Researcher: The target is a response regulatory domain-containing protein from Pirellulaceae.
Target sequence: MDCPSNTKTLPPLQCLPSLQSLHILATEDQPFHQELLKRALSRHGATFQVEPDGESTLARPDLTSFDVILLDLMLPDTDGLQLAKALRDRNVTAPMVAITAGTMTFTPEVCYEAGFQGFLEKPYSPIGLAEMIRAVRDI
Starting binder sequence: NNRSEEEEEERREELIEVLLDFFDLIQYFFDKFRKKGGGDGKSYREFIREVARTLIVLIKELL

Computed backbone of the complex, before any changes:
């Protein structure tokens, strides 16, 4: 078991951004970044689901229940722009944040034109992630 | 910038917790690399690079 205890209760954050009561969907295929997301979202008070690719993301029966969606633009089966369009075609209206490894393929301008409300370049910190989620949610 | 002394101390304590979460993440992956054996130096170097890049960003936020 990678997490031998689940009895730890995290106190609410007072000064760092709080994601309390937010439910987050993330699509991320890299194990390091999956764990970073899970730990960051948990620390900041969110509940979440993490999917490894576009197919698994689109197969979810609960797509309209999320408050913010985080999409890695470089996925093994599709790109994040196509995934975002597919989500919108399924009546998903949640704000979406584009996440990229800093390649020249995806600029902030391209992401905003594709309908993303935020852009986050890897490497990002847990705090930067939480700030971005708050920013797009509060629009 | 206009935080009270109490708010700055609370913020610092919360930042330390985030940093400790990150070190636990690092340890989690180091344990996985040890269990899988130590023959893949390229994958290990990529992991170390990603850890270092992320840590730099987090430390800058502490300042």
């Amino acid at each position: 078991m990678d997490c031998p205890s689940n009895t730890k209760t995290l106190p609410p954050l007072q000064c760092l951004p709080s994601l309390q009561s937010l439910h987050i969907l993330a699509t991320e295929d890299q194990p390091f970044h999956q764990e970073l997301l899970k730990r960051a979202l948990s620390r900041h008070g969110a509940t979440f689901q993490v999917e490894p690719d576009g197919e698994s993301t689109l197969a979810r029966p609960d797509l309209t229940s999320f408050d913010v969606i985080l999409l890695d633009l470089m996925l093994p089966d599709t790109d994040g722009l196509q995934l975002a369009k597919a989500l919108r075609d399924r009546n998903v209206t949640a704000p979406m944040v584009a996440i990229t490894a800093g390649t020249m393929t995806f600029t902030p301008e391209v992401c905003y034109e594709a309908g993303f409300q935020g852009f986050l370049e890897k490497p990002y910190s847990p705090i930067g992630l939480a700030e971005m989620i708050r920013a797009v949610r509060d629009i | 910038n206009n935080r009270s002394e109490e708010e700055e101390e609370e913020r610092r304590e919360e930042l330390i917790e985030v940093l400790l979460d990150f070190f636990d993440l690092i340890q989690y992956f180091f344990d996985k690399f040890r269990k899988k054996g130590g023959g893949d130096g390229k994958s290990y170097r990529e992991f170390i690079r990603e850890v270092a890049r992320t840590l730099i960003v987090l430390i800058k936020e502490l300042l």
Every structure here is modelled, and every verdict of better or worse rests on predicted interface scores, not on measured binding. The first mutant is E50M, on the binder's second helix, which swaps a charged side chain for a greasy one of similar length. What happens?

Modeller: The modelled interface deteriorates, so the mutation is dropped and the starting design remains the best design so far. Binder Glu50 packs against target Phe32 and His33 and also hydrogen-bonds to His33. Met50 keeps the packing but loses the hydrogen bond. A likely reason is that methionine puts no polar group beside the histidine.

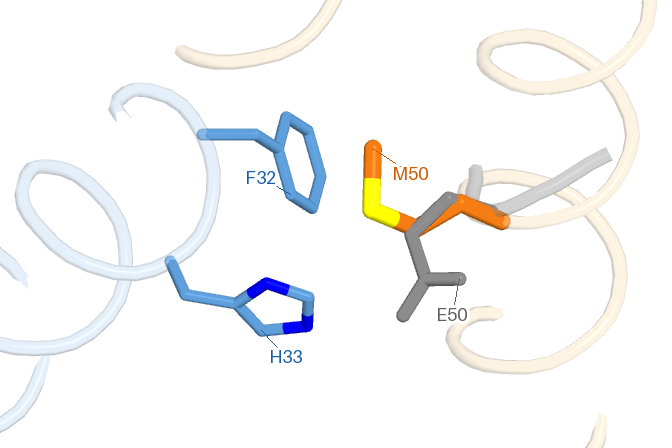
E50M with the old side chain in gray, the new one in orange and target residues Phe32 and His33 in blue. These views use one predicted model apiece and draw its polar contacts as dashes; only those that persist from model to model count as bonds in the text.

Researcher: Next is L25Q, on the first helix. The length is similar, but a hydrophobic side chain becomes a polar one. How does it fare?

Modeller: The modelled interface deteriorates badly, and Leu25 stays. In the best design so far, Leu25 packs against four target residues: Phe32, Glu35, Leu36 and Arg39. With Gln25 the prediction no longer settles on a trustworthy placement, so there are no new contacts to read. Glutamine's polar end is probably a poor match for the hydrophobic part of this site.

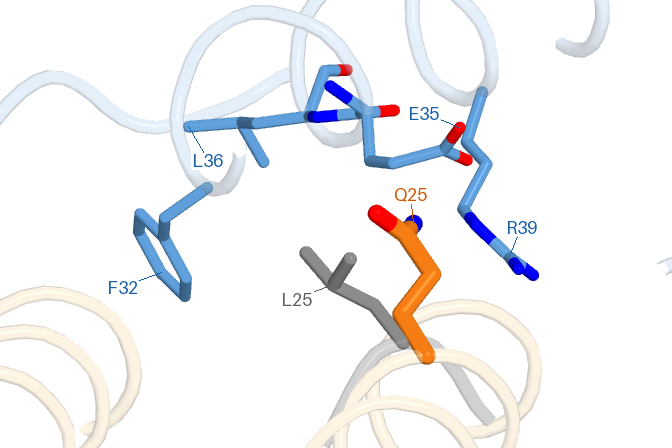
L25Q, laid onto the earlier design's pose, with target residues Phe32, Glu35, Leu36 and Arg39.

Researcher: Staying on the first helix, E17A removes a negative charge and most of the side chain. What is the effect?

Modeller: A large loss: the modelled interface is far worse, and the mutation is not kept. Glu17 forms a salt bridge with target Arg43, whereas Ala17 hardly reaches that arginine. Nearby, binder Glu10 no longer packs on target Gln14 and Cys15, and binder Arg11 also lets go of Cys15. Alanine has no charge to pair with Arg43, which probably accounts for part of the drop.

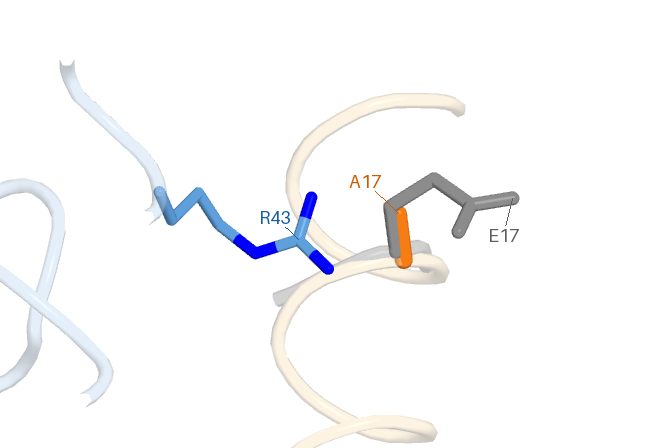
E17A, with the old binder laid onto the new pose, beside target residue Arg43.

Researcher: On the second helix, R53I exchanges a long, positively charged side chain for a shorter, branched hydrophobic one. Does the interface tolerate that?

Modeller: No, the modelled interface deteriorates severely, and Arg53 is retained. Arg53 packs against target Pro123. Once isoleucine replaces it, the model gives no dependable binding arrangement. The loss of charge and length may matter, but a single packing contact does not explain so large a drop.

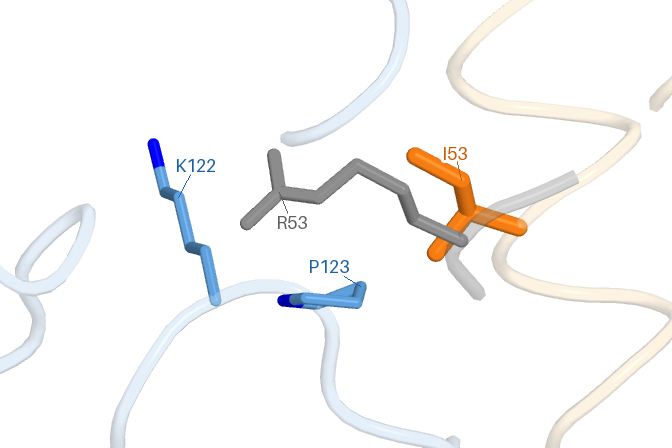
R53I near target residues Lys122 and Pro123.

Researcher: Back to position 25, this time with L25A, which stays nonpolar but is much smaller. Where does that land?

Modeller: Far below the best design so far, which therefore stands. Leu25's packing on target Phe32, Glu35, Leu36 and Arg39 cannot be traced in the mutant, because the predicted placement is again unreliable. Alanine is nonpolar, so polarity is not the issue here; more likely it is too small to fill the space leucine occupies.

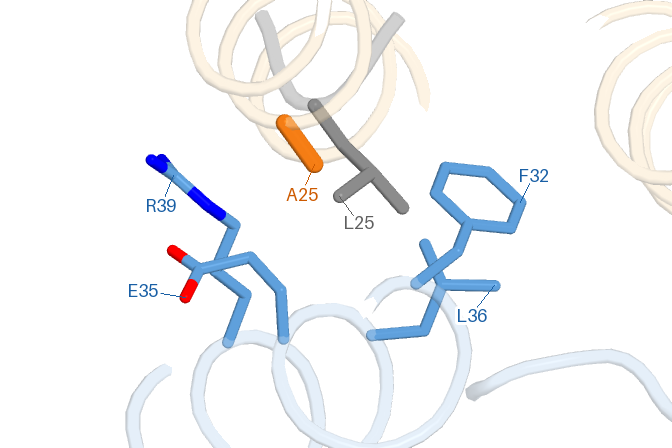
L25A with target residues Phe32, Glu35, Leu36 and Arg39.

Researcher: D21S is one helical turn on from Glu17. It trades a negative charge for a small, neutral polar group. What does the model say?

Modeller: The modelled interface is much worse, and the mutation is rejected. Asp21 makes a salt bridge with target Arg43, the same arginine that binder Glu17 pairs with. With Ser21, no binding pose is predicted with confidence. Serine is polar but uncharged, so it cannot replace that salt bridge, a plausible source of the loss.

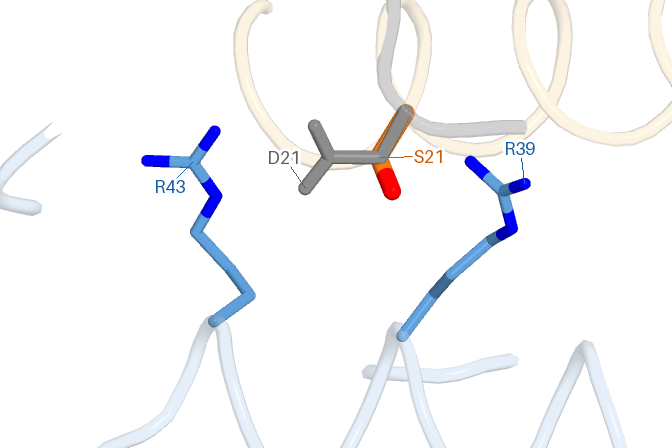
D21S, laid onto the earlier design's pose, near target residues Arg39 and Arg43.

Researcher: Another acidic residue on the first helix changes in E14S, which makes the side chain shorter and neutral. What is the result?

Modeller: The modelled interface holds about level, and since there is no gain, Glu14 stays in the best design so far. That is surprising from the contacts. Glu14 packs on target Leu13, Gln14, Cys15 and Leu16, and its side chain hydrogen-bonds to the backbone of the last three. Ser14 keeps only packing on Leu16. Contacts from binder Glu10 and Arg11 to Cys15, and from binder Leu15 to Leu16, disappear too. The contacts do not show what offsets these losses.

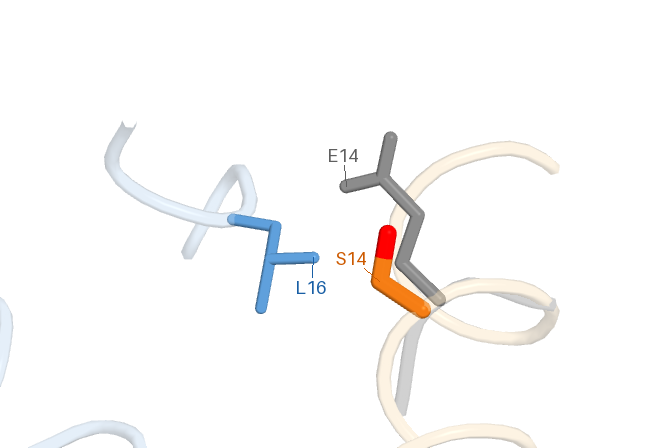
E14S, with the old binder laid onto the new pose, beside target residue Leu16.

Researcher: R11L, near the start of the first helix, replaces a positive charge with a hydrophobic side chain. Better or worse?

Modeller: Much worse, and Arg11 is kept. Arg11 packs on target Cys15; Leu11 makes only glancing contact with Cys15, Leu16 and Ile127. The surroundings shift as well. Binder Glu7 now packs on Cys15, Glu14 gains a salt bridge with Arg43, and Val18 packs on Arg43. Against that, Glu10 loses Cys15, while Glu14 loses its packing on Leu13 and its hydrogen bond to the backbone of Gln14. This mixture of gains and losses does not clearly explain the size of the fall.

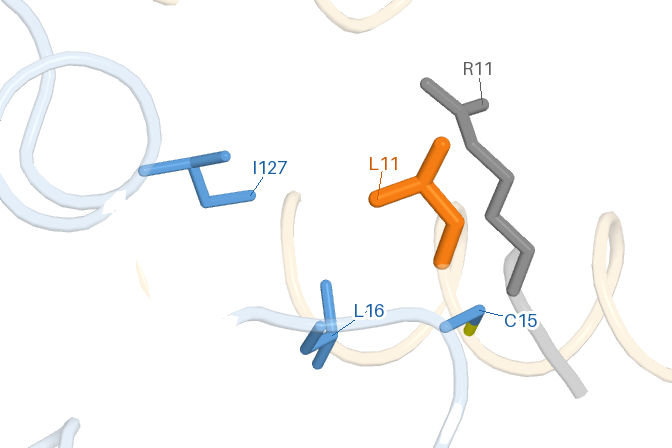
R11L near target residues Cys15, Leu16 and Ile127.

Researcher: Position 25 again, with L25I. Isoleucine has the same size and greasiness as leucine but branches in a different place. Is it an adequate stand-in?

Modeller: Not in the prediction: the modelled interface deteriorates heavily, and leucine remains. Ile25 still packs on target Phe32, Glu35, Leu36 and Arg39, just as Leu25 does. Elsewhere, binder Val18 loses Ile127 and binder Tyr28 loses Glu35. Since size and polarity are matched, the difference in side-chain shape is the likeliest cause, though the contacts at position 25 do not reveal it.

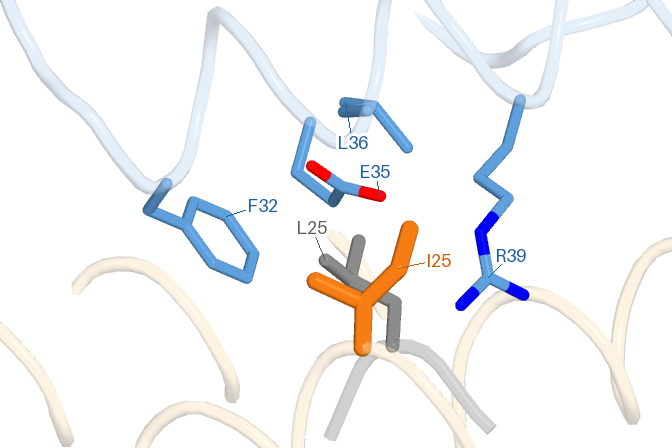
L25I with target residues Phe32, Glu35, Leu36 and Arg39.

Researcher: F22V, also on the first helix, turns a large aromatic side chain into a small branched one. How does the mutant do?

Modeller: The modelled interface is far weaker, so the mutation goes no further. Phe22 packs on target Phe32 and Leu36. Val22 leaves the model without a convincing placement for the binder. Valine has less surface to offer those two hydrophobic residues, which may be why.

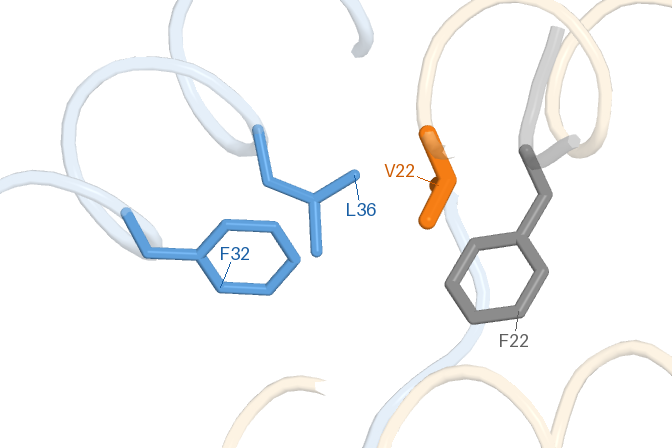
F22V with target residues Phe32 and Leu36.

Researcher: Position 50 returns with E50Q, which keeps the side chain's length and polarity but removes its charge. What changes?

Modeller: The modelled interface improves, and E50Q is carried forward as the best design so far. Gln50 keeps Glu50's packing on target Phe32 and His33, although the hydrogen bond to His33 is no longer seen. That bond alone therefore cannot decide the ranking at this position. A neutral polar side chain may simply suit this spot better than either a charged or a greasy one.

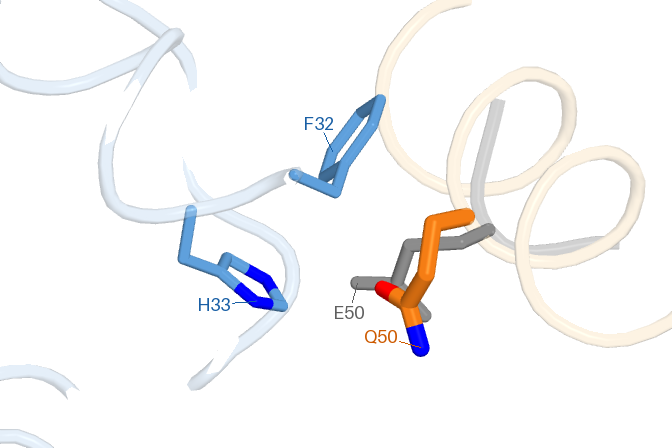
E50Q beside target residues Phe32 and His33.

Researcher: With Gln50 in place, V51A shrinks the neighboring hydrophobic side chain on the second helix. What does that do?

Modeller: The modelled interface improves again, so V51A joins E50Q in the best design so far. Just before this change, Val51 only brushes target Phe32; Ala51 packs against it. The smaller side chain probably fits better next to that large aromatic ring.

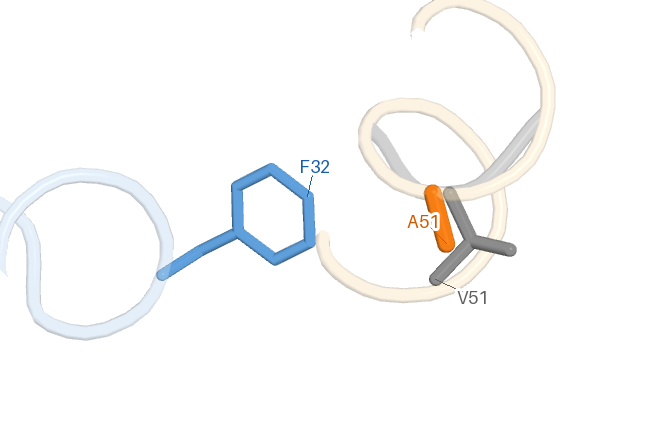
V51A beside target residue Phe32.

Researcher: Now F22V can be tested again, in a binder carrying Gln50 and Ala51. Is the answer the same?

Modeller: The direction is the same, though the drop is less drastic: the modelled interface deteriorates, and Phe22 stays. This time the contacts can be read. Phe22's packing on target Phe32 and Leu36 gives way to Val22 packing on Pro126. Binder Thr54 picks up Phe32 and Leu36, but that does not restore the ranking. The smaller, non-aromatic side chain again looks like a poor replacement.

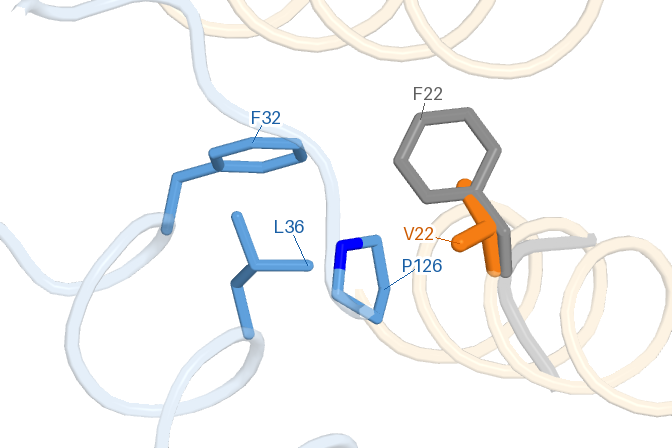
F22V in the updated binder, with target residues Phe32, Leu36 and Pro126.

Researcher: G38K moves to the loop between the helices, adding a long, positively charged side chain where there was none. Does it register?

Modeller: Hardly: the modelled interface is essentially unchanged, and the mutation is not adopted. Neither Gly38 nor Lys38 has a lasting contact with the target, which fits the flat result.

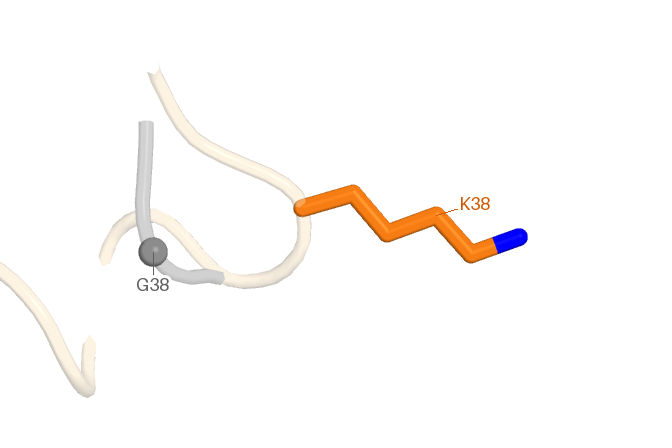
G38K, with the old binder laid onto the new pose and no target residue close enough to be drawn.

Researcher: F29L, toward the end of the first helix, keeps the side chain hydrophobic but gives up its aromatic ring. What follows?

Modeller: The modelled interface deteriorates, and Phe29 is retained. Phe29 packs on target Pro31, Phe32 and Glu35; Leu29 keeps the last two but loses Pro31. Binder Thr54 gains packing on Phe32 and Leu36 without making up the difference. Leucine's smaller, non-aromatic surface may be the reason.

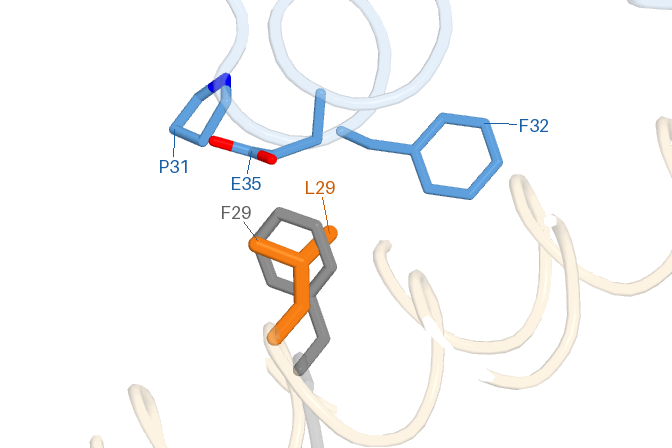
F29L with target residues Pro31, Phe32 and Glu35.

Researcher: L25I deserves a second look as well, now that positions 50 and 51 have changed. Does the new background alter the verdict?

Modeller: It does not; the modelled interface is again much worse, and Leu25 stays. Ile25 packs on the same four target residues, Phe32, Glu35, Leu36 and Arg39, and no other contact change stands out. Side-chain shape remains the best guess, but the contacts leave the result unexplained.

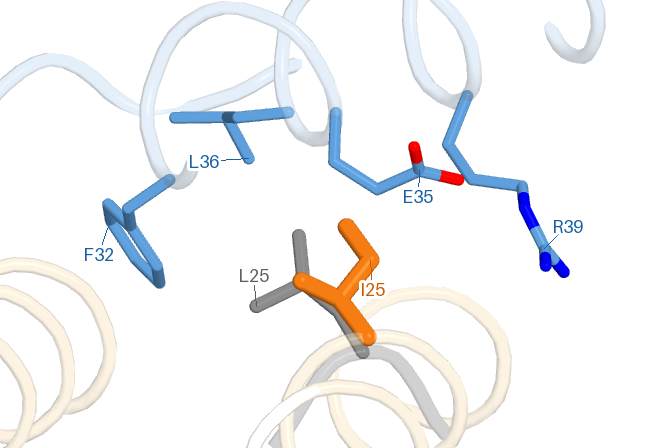
L25I in the updated binder, with target residues Phe32, Glu35, Leu36 and Arg39.

Researcher: Last comes Q27P, which places a proline within the first helix. What is its effect?

Modeller: The modelled interface deteriorates greatly, and the mutation is discarded. Gln27 has no steady contact with the target, so no direct interaction is at stake. With Pro27, however, the binder's predicted placement can no longer be trusted. Proline disrupts helices, and the first helix carries much of the interface, so damage to the scaffold is the probable cause.

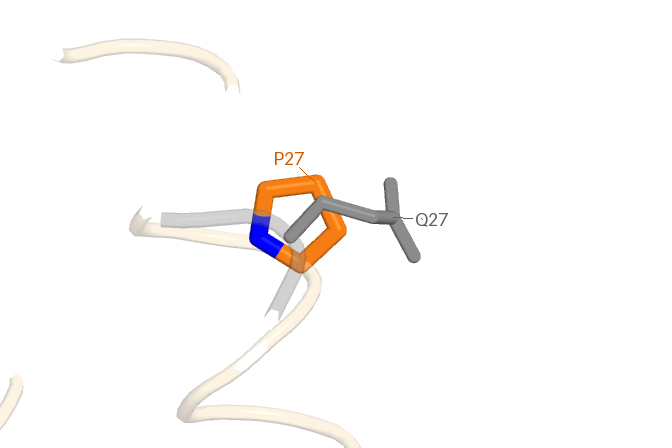
Q27P on the first helix, with no target residue close enough to be drawn.

Researcher: Which design finishes on top?

Modeller: The one carrying E50Q/V51A. Its modelled interface is far better than the starting design's, and its pose is predicted with confidence. In this final model, Gln50 also hydrogen-bonds to target Gln30 while packing on Phe32 and His33.
Final binder sequence: NNRSEEEEEERREELIEVLLDFFDLIQYFFDKFRKKGGGDGKSYREFIRQAARTLIVLIKELL

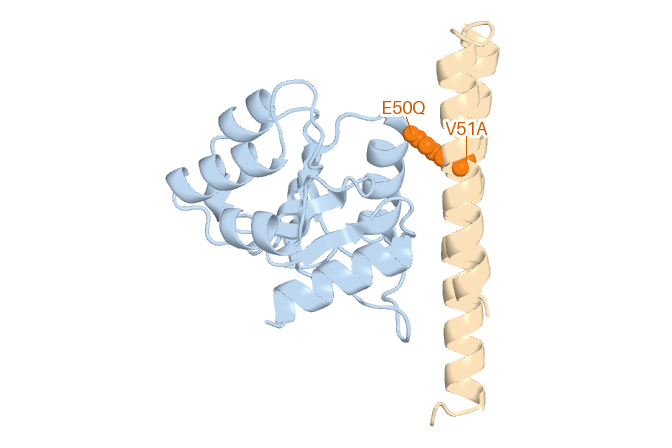
The whole final complex, with the target in pale blue, the binder in pale orange and the side chains that differ from the start as orange spheres.

Researcher: So what does this target want from a binder?

Modeller: The predictions favor a first helix with a hydrophobic stripe and an acidic patch. Leucine is the clear preference at position 25, against target Phe32, Glu35, Leu36 and Arg39: glutamine, alanine and isoleucine all fall far short. Positions 22 and 29 favor phenylalanine near Phe32, with valine worse at 22 and leucine worse at 29. Positions 17 and 21 favor the acids already there, facing Arg43; the neutral replacements tried cost a great deal.

On the second helix, position 50 favors a neutral polar glutamine over glutamate, with methionine worse than glutamate. Position 51 favors a small alanine against Phe32. Arginine is preferred over isoleucine at 53 and over leucine at 11, though the contacts explain neither preference well.

Some positions are more forgiving. Serine at 14 and lysine at 38 each leave the prediction about where it was, so a long list of contacts, as at Glu14, does not guarantee that a residue is critical. What to avoid is proline at position 27, loss of negative charge opposite Arg43, and trimmed or polar side chains in the hydrophobic stripe.